# Side-chain substitutions in an antibody Fv directed at Alba

Target, the DNA/RNA-binding protein Alba from Pyrococcus horikoshii: MTEEHVVYIGKKPVMNYVLAVITQFHEGAKEVSIKARGRAISRAVDVAEIVRNRFLKDDVDVKEIKIGTEELPTADGRTTNTSTIEIVLARKT

Starting Fv: VH: QVQLVQSGAEVKKPGASVKVSCKAFGYTFTKSLIHWVRQAPGQGLEWVGWILIVPGITRYAQKFQGRVTMTRDTSISTAYMELSRLRSDDTAVYYCARNDMGGENALDSWGQGTMVTVSS VL: DIQMTQSPSSVSASVGDRVTIACQASQYVGRMVNWYQQRPGKAPQLLIYAADSLESGVPSRFSGSGSGTDFTLTINSLQPEDFATYYCQQSLDDPLTFGGGTKLEIK

Modelled complex:
């Protein structure tokens, strides 16, 4: 796709990310990707479920879920492996 | 401290419309969800709908669909509920209530209520 | 729609008694049940959220329990100010629905 809408899940309250996802759909996005690493993965699932089951019920659904691993540098010059998730929400046609 | 202050009581004839206001204090209005709940005299609580203040998305109970409109004005931190084609069985106290943004969908702060009386 | 069936519809009890109010959902709601107190002429106030979590400022004599479809509100050592109507509410799905209420009368 030529247009990409992404929300990265961090430490802010879950509803901040929910509002960000909803806003992108309201502005015309057909798909929004929710990305998270490590401990933020549970929060990413929460965001996706709140959007599709509560606020945009009947309008969007999960198109795709991708899981993976990233190798990230640490402060001591070593690396660590971190689990990742990408949840793609798409408008129903 | 969170406070929701509603407009005063209304007396209406059948077929008219009413618009109730709910002014919010003590929290970030633009990051909130406002519900409207009504209570007929001597009866229980009935959910009317909600508005997500930004971006302004609404959801209404089926029985009010087509008769209710929920809006807001973020510049004055105020939510509104308008109910049209009033009937005598719309006589009730109408409450606005804030959703706890913790995800439990709890109504943690309530306005004082607005009595709407519909009589011929 | 998820129906919430609340029992009893009214109860009379003495100061110091233990009172239990039951609420049953027509389908699975997990822990997504809240309890409200409504004193005569006043707006409802949140007591319990997420089945068993006490709202800030609510006396510890109030407690909630349950999951799935069956929920209870318990008042230990009933006080005169507890005279009110109590409502359960499921918060899993729209439309949000309330139980029919339990009127608590102090003897």
């Amino acid at each position: 796709m030529t247009e990409e809408h992404v929300v990265y899940i961090g430490k802010k309250p879950v509803m901040n990310y929910v509002l960000a996802v909803i806003t992108q759909f309201h502005e015309g996005a057909k798909e929004v990707s929710i990305k998270a690493r490590g401990r933020a993965i549970s929060r990413a699932v929460d965001v996706a479920e709140i959007v599709r089951n509560r606020f945009l019920k009947d309008d969007v659904d999960v198109k795709e879920i991708k899981i993976g691993t990233e190798e990230l540098p640490t402060a001591d010059g070593r690396t660590t492996n971190t689990s990742t998730i990408e949840i793609v929400l798409a408008r129903k046609t | 401290q969170v406070q929701l202050v509603q407009s005063g009581a209304e007396v209406k004839k059948p077929g008219a419309s009413v618009k109730v206001s709910c002014k919010a204090f003590g929290y970030t209005f633009t990051k909130s969800l406002i519900h409207w709940v009504r209570q007929a005299p001597g009866q229980g609580l009935e959910w009317v709908g909600w508005i997500l203040i930004v971006p302004g998305i609404t959801r209404y109970a089926q029985k009010f669909q087509g008769r209710v409109t929920m809006t807001r004005d973020t510049s004055i931190s105020t939510a509104y509920m308008e109910l049209s084609r009033l009937r005598s069985d719309d006589t009730a106290v109408y409450y606005c209530a804030r959703n706890d943004m913790g995800g439990e969908n709890a109504l943690d702060s309530w306005g004082q209520g607005t009595m709407v009386t519909v009589s011929s | 729609d998820i129906q919430m069936t609340q029992s009893p519809s009214s109860v009379s009890a003495s100061v110091g008694d233990r009172v239990t109010i039951a609420c049953q959902a027509s389908q699975y709601v997990g822990r997504m049940v809240n309890w409200y107190q409504q004193r005569p002429g006043k707006a409802p106030q949140l007591l319990i959220y997420a089945a068993d979590s006490l709202e800030s400022g609510v006396p510890s004599r109030f407690s909630g329990s349950g999951s799935g479809t069956d929920f209870t509100l318990t008042i230990n050592s009933l006080q005169p100010e507890d005279f009110a109507t109590y409502y359960c509410q499921q918060s899993l799905d729209d439309p949000l629905t309330f139980g029919g209420g339990t009127k608590l009368e102090i003897k």

The site was largely helical, spanning target P13 to H26 and D46 to D58. Initially, heavy-chain L33, W50 and L52 surrounded target F55, heavy-chain M101 met target M15, and light-chain D93 paired with target K57. Numbering is sequential along each chain. All structures and binding outcomes came from prediction, not measurement.

## Heavy-chain N99L + light-chain M32F

Predicted affinity for N99L + M32F was greatly improved. Heavy-chain N99 had only grazed target R54, whereas leucine packed against target M15. Light-chain M32 had lacked a stable partner, whereas phenylalanine lay against target D46 and I50. Both plausibly buried more nonpolar surface, but the pose also shifted, and their contributions could not be separated. This variant became the parent sequence, the basis for further substitutions.

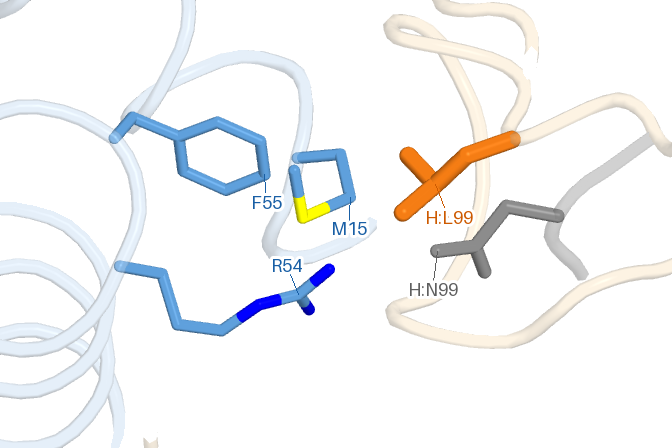
Heavy-chain N99L near target M15, R54 and F55, with the old side chain gray, the new one orange and target residues blue. Only one of the repeated predictions is pictured each time, with dashes for its possible hydrogen bonds; the text follows the consensus of the predictions, so the two can differ.

## Light-chain F32L

Modelled binding of F32L showed a loss relative to the parent sequence. Leucine only brushed target D46 and I50, suggesting that the broader aromatic ring covered this helical surface more reliably. Phenylalanine was retained.

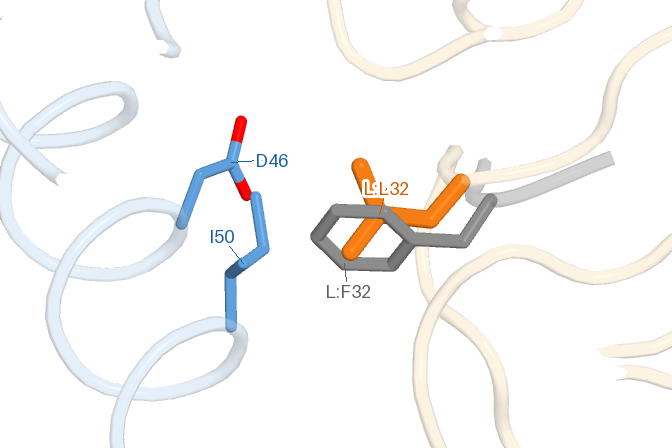
Light-chain F32L beside target D46 and I50.

## Heavy-chain E104I

Against the parent sequence, E104I was predicted to bind far worse. Glutamate had rested on target P13, while isoleucine made only marginal contact with target M15. Neighbouring heavy-chain G103 lost its backbone hydrogen bond to M15, so the β-branched residue may have distorted CDR-H3. Glutamate was kept.

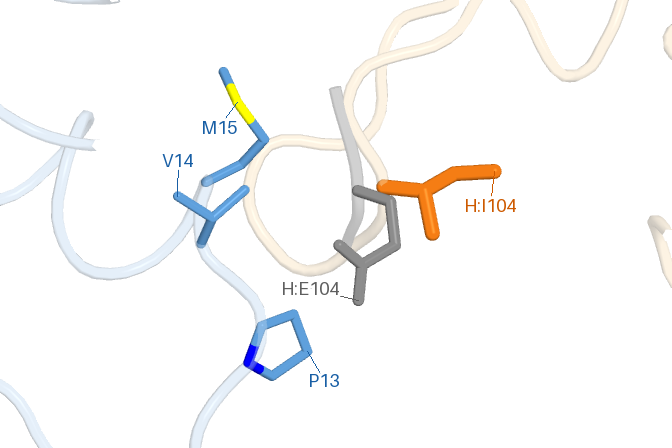
Heavy-chain E104I beside target P13, V14 and M15.

## Heavy-chain I57M + light-chain D93S

The computed outcome for I57M + D93S was essentially flat for binding. Heavy-chain position 57 exchanged packing against target H26 for glancing contacts with I22, F55 and L56. Light-chain S93 replaced the salt bridge to target K57 with hydrogen bonds to K57 and the N53 backbone, perhaps an even trade. Neither substitution was kept.

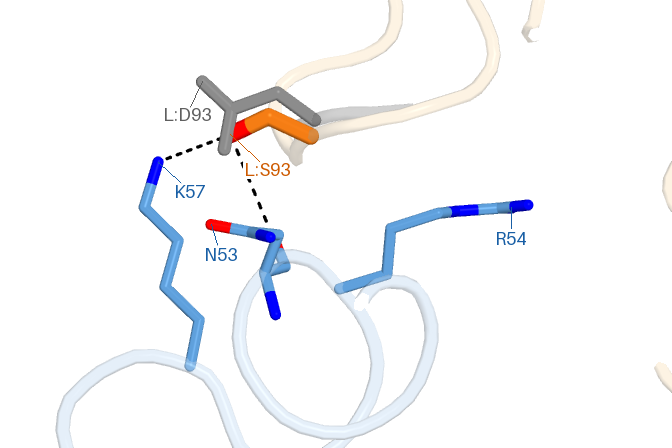
Light-chain D93S near target N53, R54 and K57.

## Light-chain D93S

Predicted affinity for D93S alone was about the same as for the parent sequence. A hydrogen bond again replaced the salt bridge to target K57, implying that a neutral polar partner sufficed for this lysine. The parent sequence was unchanged.

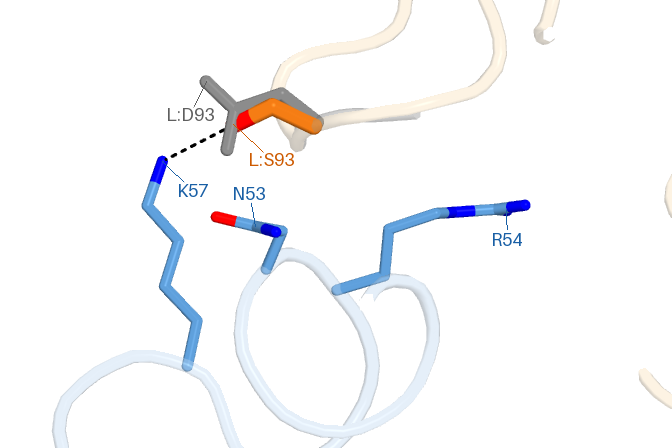
Target N53, R54 and K57 around light-chain D93S.

## Light-chain F32L + D93S

Modelled binding of F32L + D93S was roughly at parity with the parent sequence. Leucine here preserved the packing against target D46 and I50, although serine scarcely reached target K57. Light-chain R31 gained a salt bridge to target D46 and a hydrogen bond to target S42, which may have offset removal of the ring. The pair was not adopted.

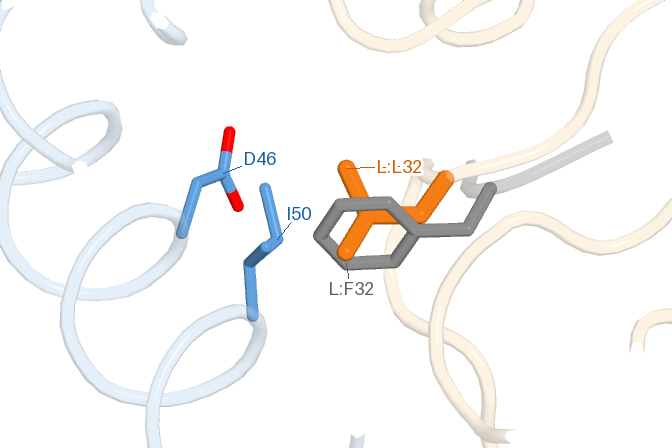
Light-chain F32L with target D46 and I50.

## Heavy-chain I57L + L99N

The I57L + L99N variant was judged far worse in predicted binding. Position 57 moved from target H26 to L56, and position 99 traded packing against target M15 for a hydrogen bond to R54. The pose shifted, separating heavy-chain W50 from target F55 and heavy-chain M101 from M15. Loss of these hydrophobic contacts was a plausible cause, though neither substitution was isolated. Both were discarded.

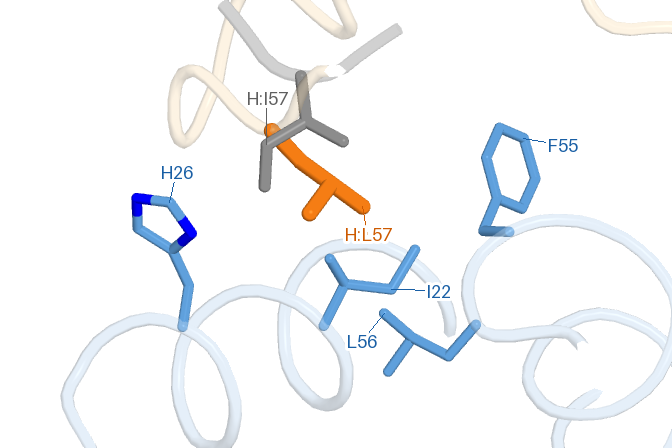
Heavy-chain I57L among target I22, H26, F55 and L56.

## Heavy-chain M101F

Computed against the parent sequence, M101F was about neutral for binding. Phenylalanine kept methionine's contacts with target M15, N16 and L19 and also reached I22, but heavy-chain G102 lost its hydrogen bond to N16. The patch apparently accommodated a ring without rewarding it, and methionine stayed.

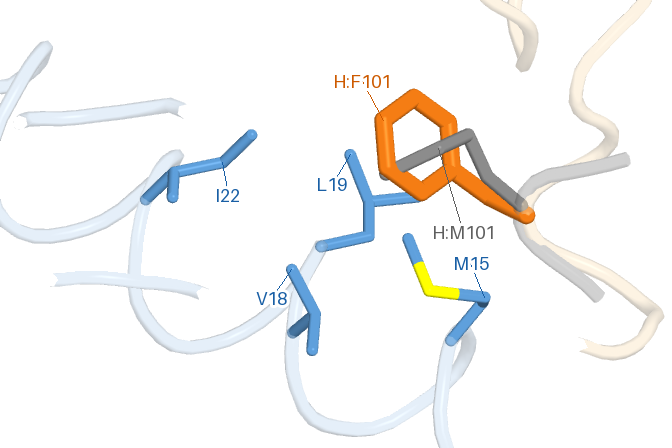
Heavy-chain M101F beside target M15, V18, L19 and I22.

## Heavy-chain R59W + G103I

Predicted affinity for R59W + G103I was severely compromised. Arginine had hydrogen-bonded to the backbone of target R54 and K57, and glycine to that of target M15. The variant could not be placed reliably, leaving its contacts unknown. Tryptophan lacks arginine's multiple donors, and isoleucine restricts a backbone that glycine leaves flexible, so either could have contributed. Neither was retained.

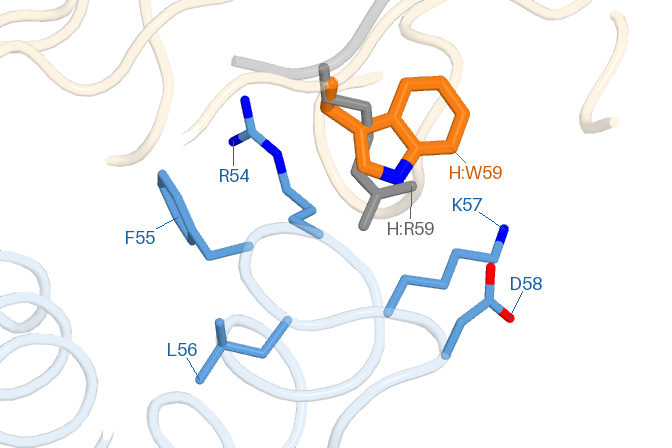
Heavy-chain R59W with target R54 through D58.

## Heavy-chain H35A + light-chain S91E

For H35A + S91E, the modelled result was near parity in binding. Both original residues had lain at the fringe of target R54. Alanine made no lasting contact, while glutamate formed a salt bridge with R54. The cost of desolvating the charges, or of removing histidine, may have cancelled any benefit. The parent sequence stood.

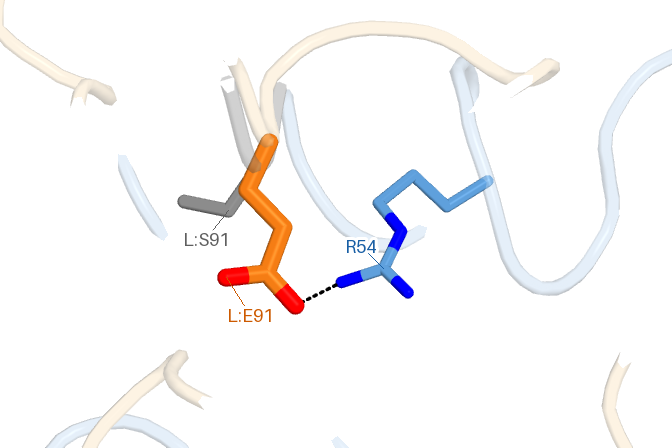
Light-chain S91E beside target R54.

## Heavy-chain H35Q + G103F

Compared with the parent sequence, H35Q + G103F was predicted to bind far worse. Histidine had skimmed target R54 and glycine had bonded to the target M15 backbone, but no dependable pose emerged for their replacements. Both variants that enlarged G103 fared badly, suggesting a need for glycine's size or flexibility, although each carried a second substitution. The pair was dropped.

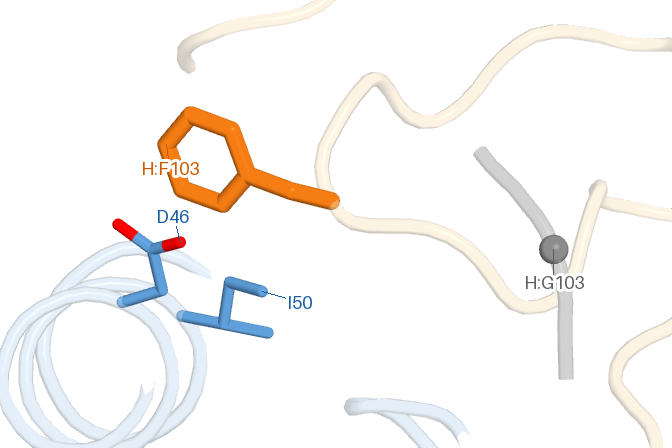
Heavy-chain G103F near target D46 and I50, with the old binder laid onto the new pose.

## Heavy-chain P55F + light-chain D93S

The computed outcome for P55F + D93S was positive for binding. Proline had contacted target H26, whereas phenylalanine spanned both T23 and H26. Serine again replaced the salt bridge to target K57 with a hydrogen bond. Because D93S alone had been neutral, the gain probably came from the ring covering more of the helix. Both substitutions entered the parent sequence.

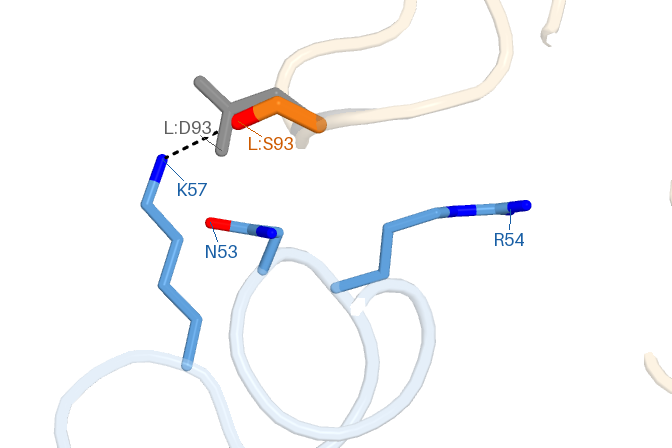
Light-chain D93S alongside target N53, R54 and K57.

## Heavy-chain F55L + light-chain F32L

Expected affinity for F55L + F32L fell sharply. Heavy-chain L55 still met target H26 but lost T23, and light-chain L32 lost target D46 and only grazed I50. Leucine seemed too small to cover either surface. F32L had been tolerated alongside light-chain S93, which pointed to position 55 or to the combined loss of both rings. The phenylalanines remained.

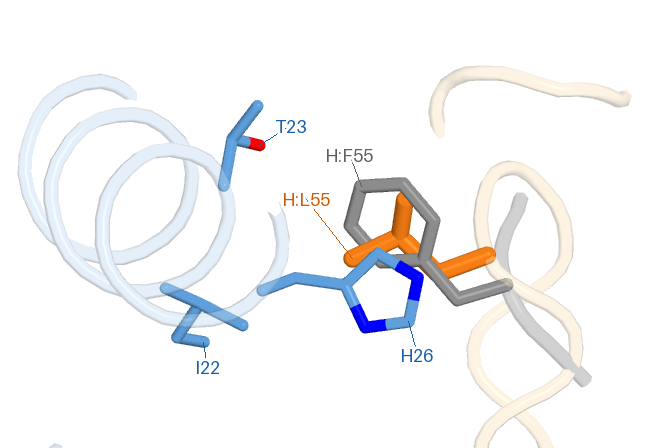
Heavy-chain F55L beside target I22, T23 and H26.

## Heavy-chain R59M + L99Y

Modelled binding of R59M + L99Y showed a large loss relative to the parent sequence. Methionine, which has no side-chain donor, gave up arginine's hydrogen bonds to the backbone of target R54 and K57. Tyrosine kept leucine's contact with target M15 and added packing and a hydrogen bond to R54. Either the missing backbone bonds or tyrosine's bulk could have been responsible, and neither substitution was kept.

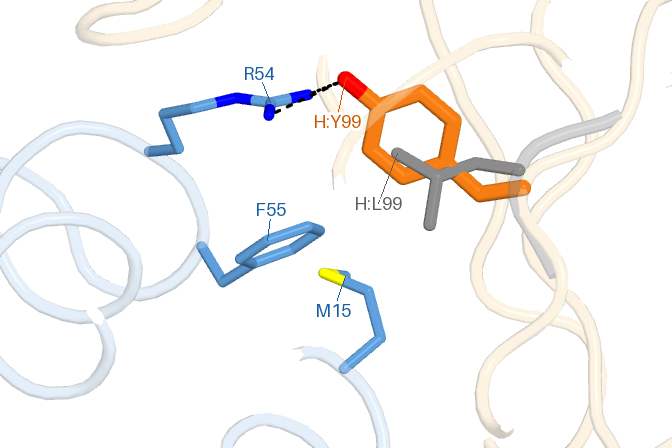
Heavy-chain L99Y among target M15, R54 and F55.

## Heavy-chain M101I + light-chain S93D

The M101I + S93D variant was judged worse in predicted binding. Isoleucine preserved the contacts with target M15, N16 and L19, and aspartate restored the salt bridge to target K57. However, heavy-chain G102, E104 and N105 lost contacts with target N16, P13 and M15, respectively. Since aspartate and serine had earlier performed alike, β-branching in CDR-H3 was the likelier cause. The variant was set aside.

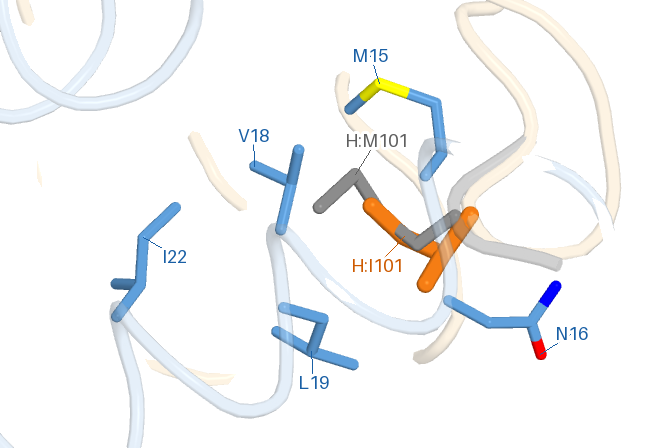
Heavy-chain M101I near target M15, N16 and L19.

## Heavy-chain L33V

Computed against the parent sequence, L33V was favorable for binding. Valine, like leucine, lay against target F55, so its own contacts did not explain the gain. Elsewhere, heavy-chain F55 reached target I22 and heavy-chain L99 reached target F55, although light-chain S93 lost its bond to target K57. The shorter side chain may have let other residues settle closer. L33V joined the parent sequence.

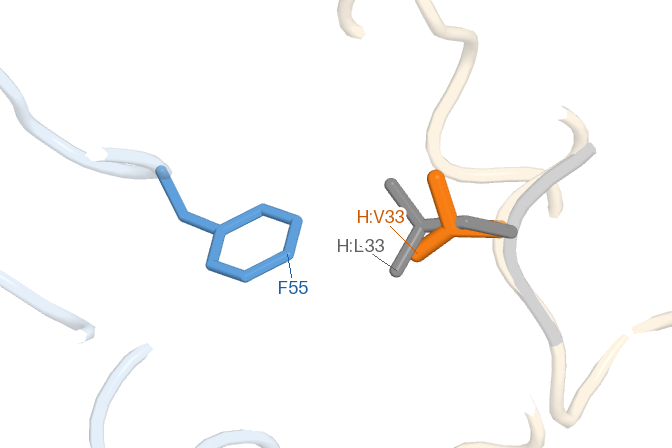
Heavy-chain L33V beside target F55.

## Heavy-chain V33W

Predicted affinity for V33W was essentially unaltered. Tryptophan extended beyond target F55 to M15, V18, L19 and I22, but heavy-chain F55 and M101 lost their packing against I22 and M15, respectively. The indole apparently took over surface that was already covered. Valine was retained.

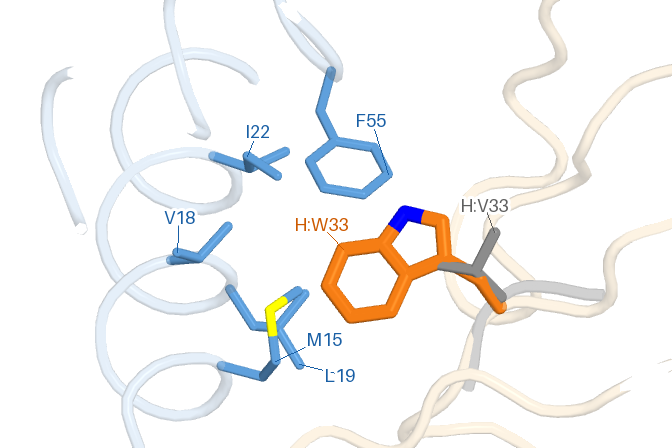
Heavy-chain V33W among target M15, V18, L19, I22 and F55.

## The resulting design and the preferences of Alba

The best design carried heavy-chain L33V + P55F + N99L and light-chain M32F + D93S. It was predicted to bind far better than the starting Fv, with a confidently modelled interface.

Final Fv: VH: QVQLVQSGAEVKKPGASVKVSCKAFGYTFTKSVIHWVRQAPGQGLEWVGWILIVFGITRYAQKFQGRVTMTRDTSISTAYMELSRLRSDDTAVYYCARLDMGGENALDSWGQGTMVTVSS VL: DIQMTQSPSSVSASVGDRVTIACQASQYVGRFVNWYQQRPGKAPQLLIYAADSLESGVPSRFSGSGSGTDFTLTINSLQPEDFATYYCQQSLSDPLTFGGGTKLEIK

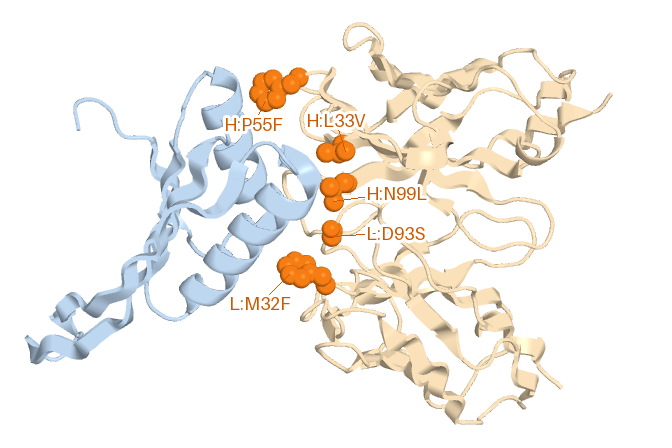
The final complex, with the target pale blue, the binder pale orange and side chains that differ from the start as orange spheres.

The predictions favored hydrophobic coverage of the target helices. Phenylalanine suited heavy-chain position 55, over target I22, T23 and H26, and light-chain position 32, over target D46 and I50. Heavy-chain V33, W50, L99 and M101 covered target M15, L19 and F55, and large rings at 33 or 101 brought no further benefit.

The favored polar contacts relied heavily on backbone atoms. Heavy-chain R59 bonded to the main chain of target R54 and K57, while the backbone of heavy-chain M101 to G103 engaged target M15 and N16, with heavy-chain E104 resting on target P13. Heavy-chain N105 and light-chain D94 also held target R54, though neither was varied. Light-chain position 93 accepted serine or aspartate.

The predictions argued against trimming the phenylalanines to leucine and against isoleucine at heavy-chain 104 or, probably, 101. Less certainly, because the evidence came from paired substitutions, they disfavored replacing heavy-chain R59, enlarging heavy-chain G103, or placing asparagine or tyrosine at heavy-chain 99.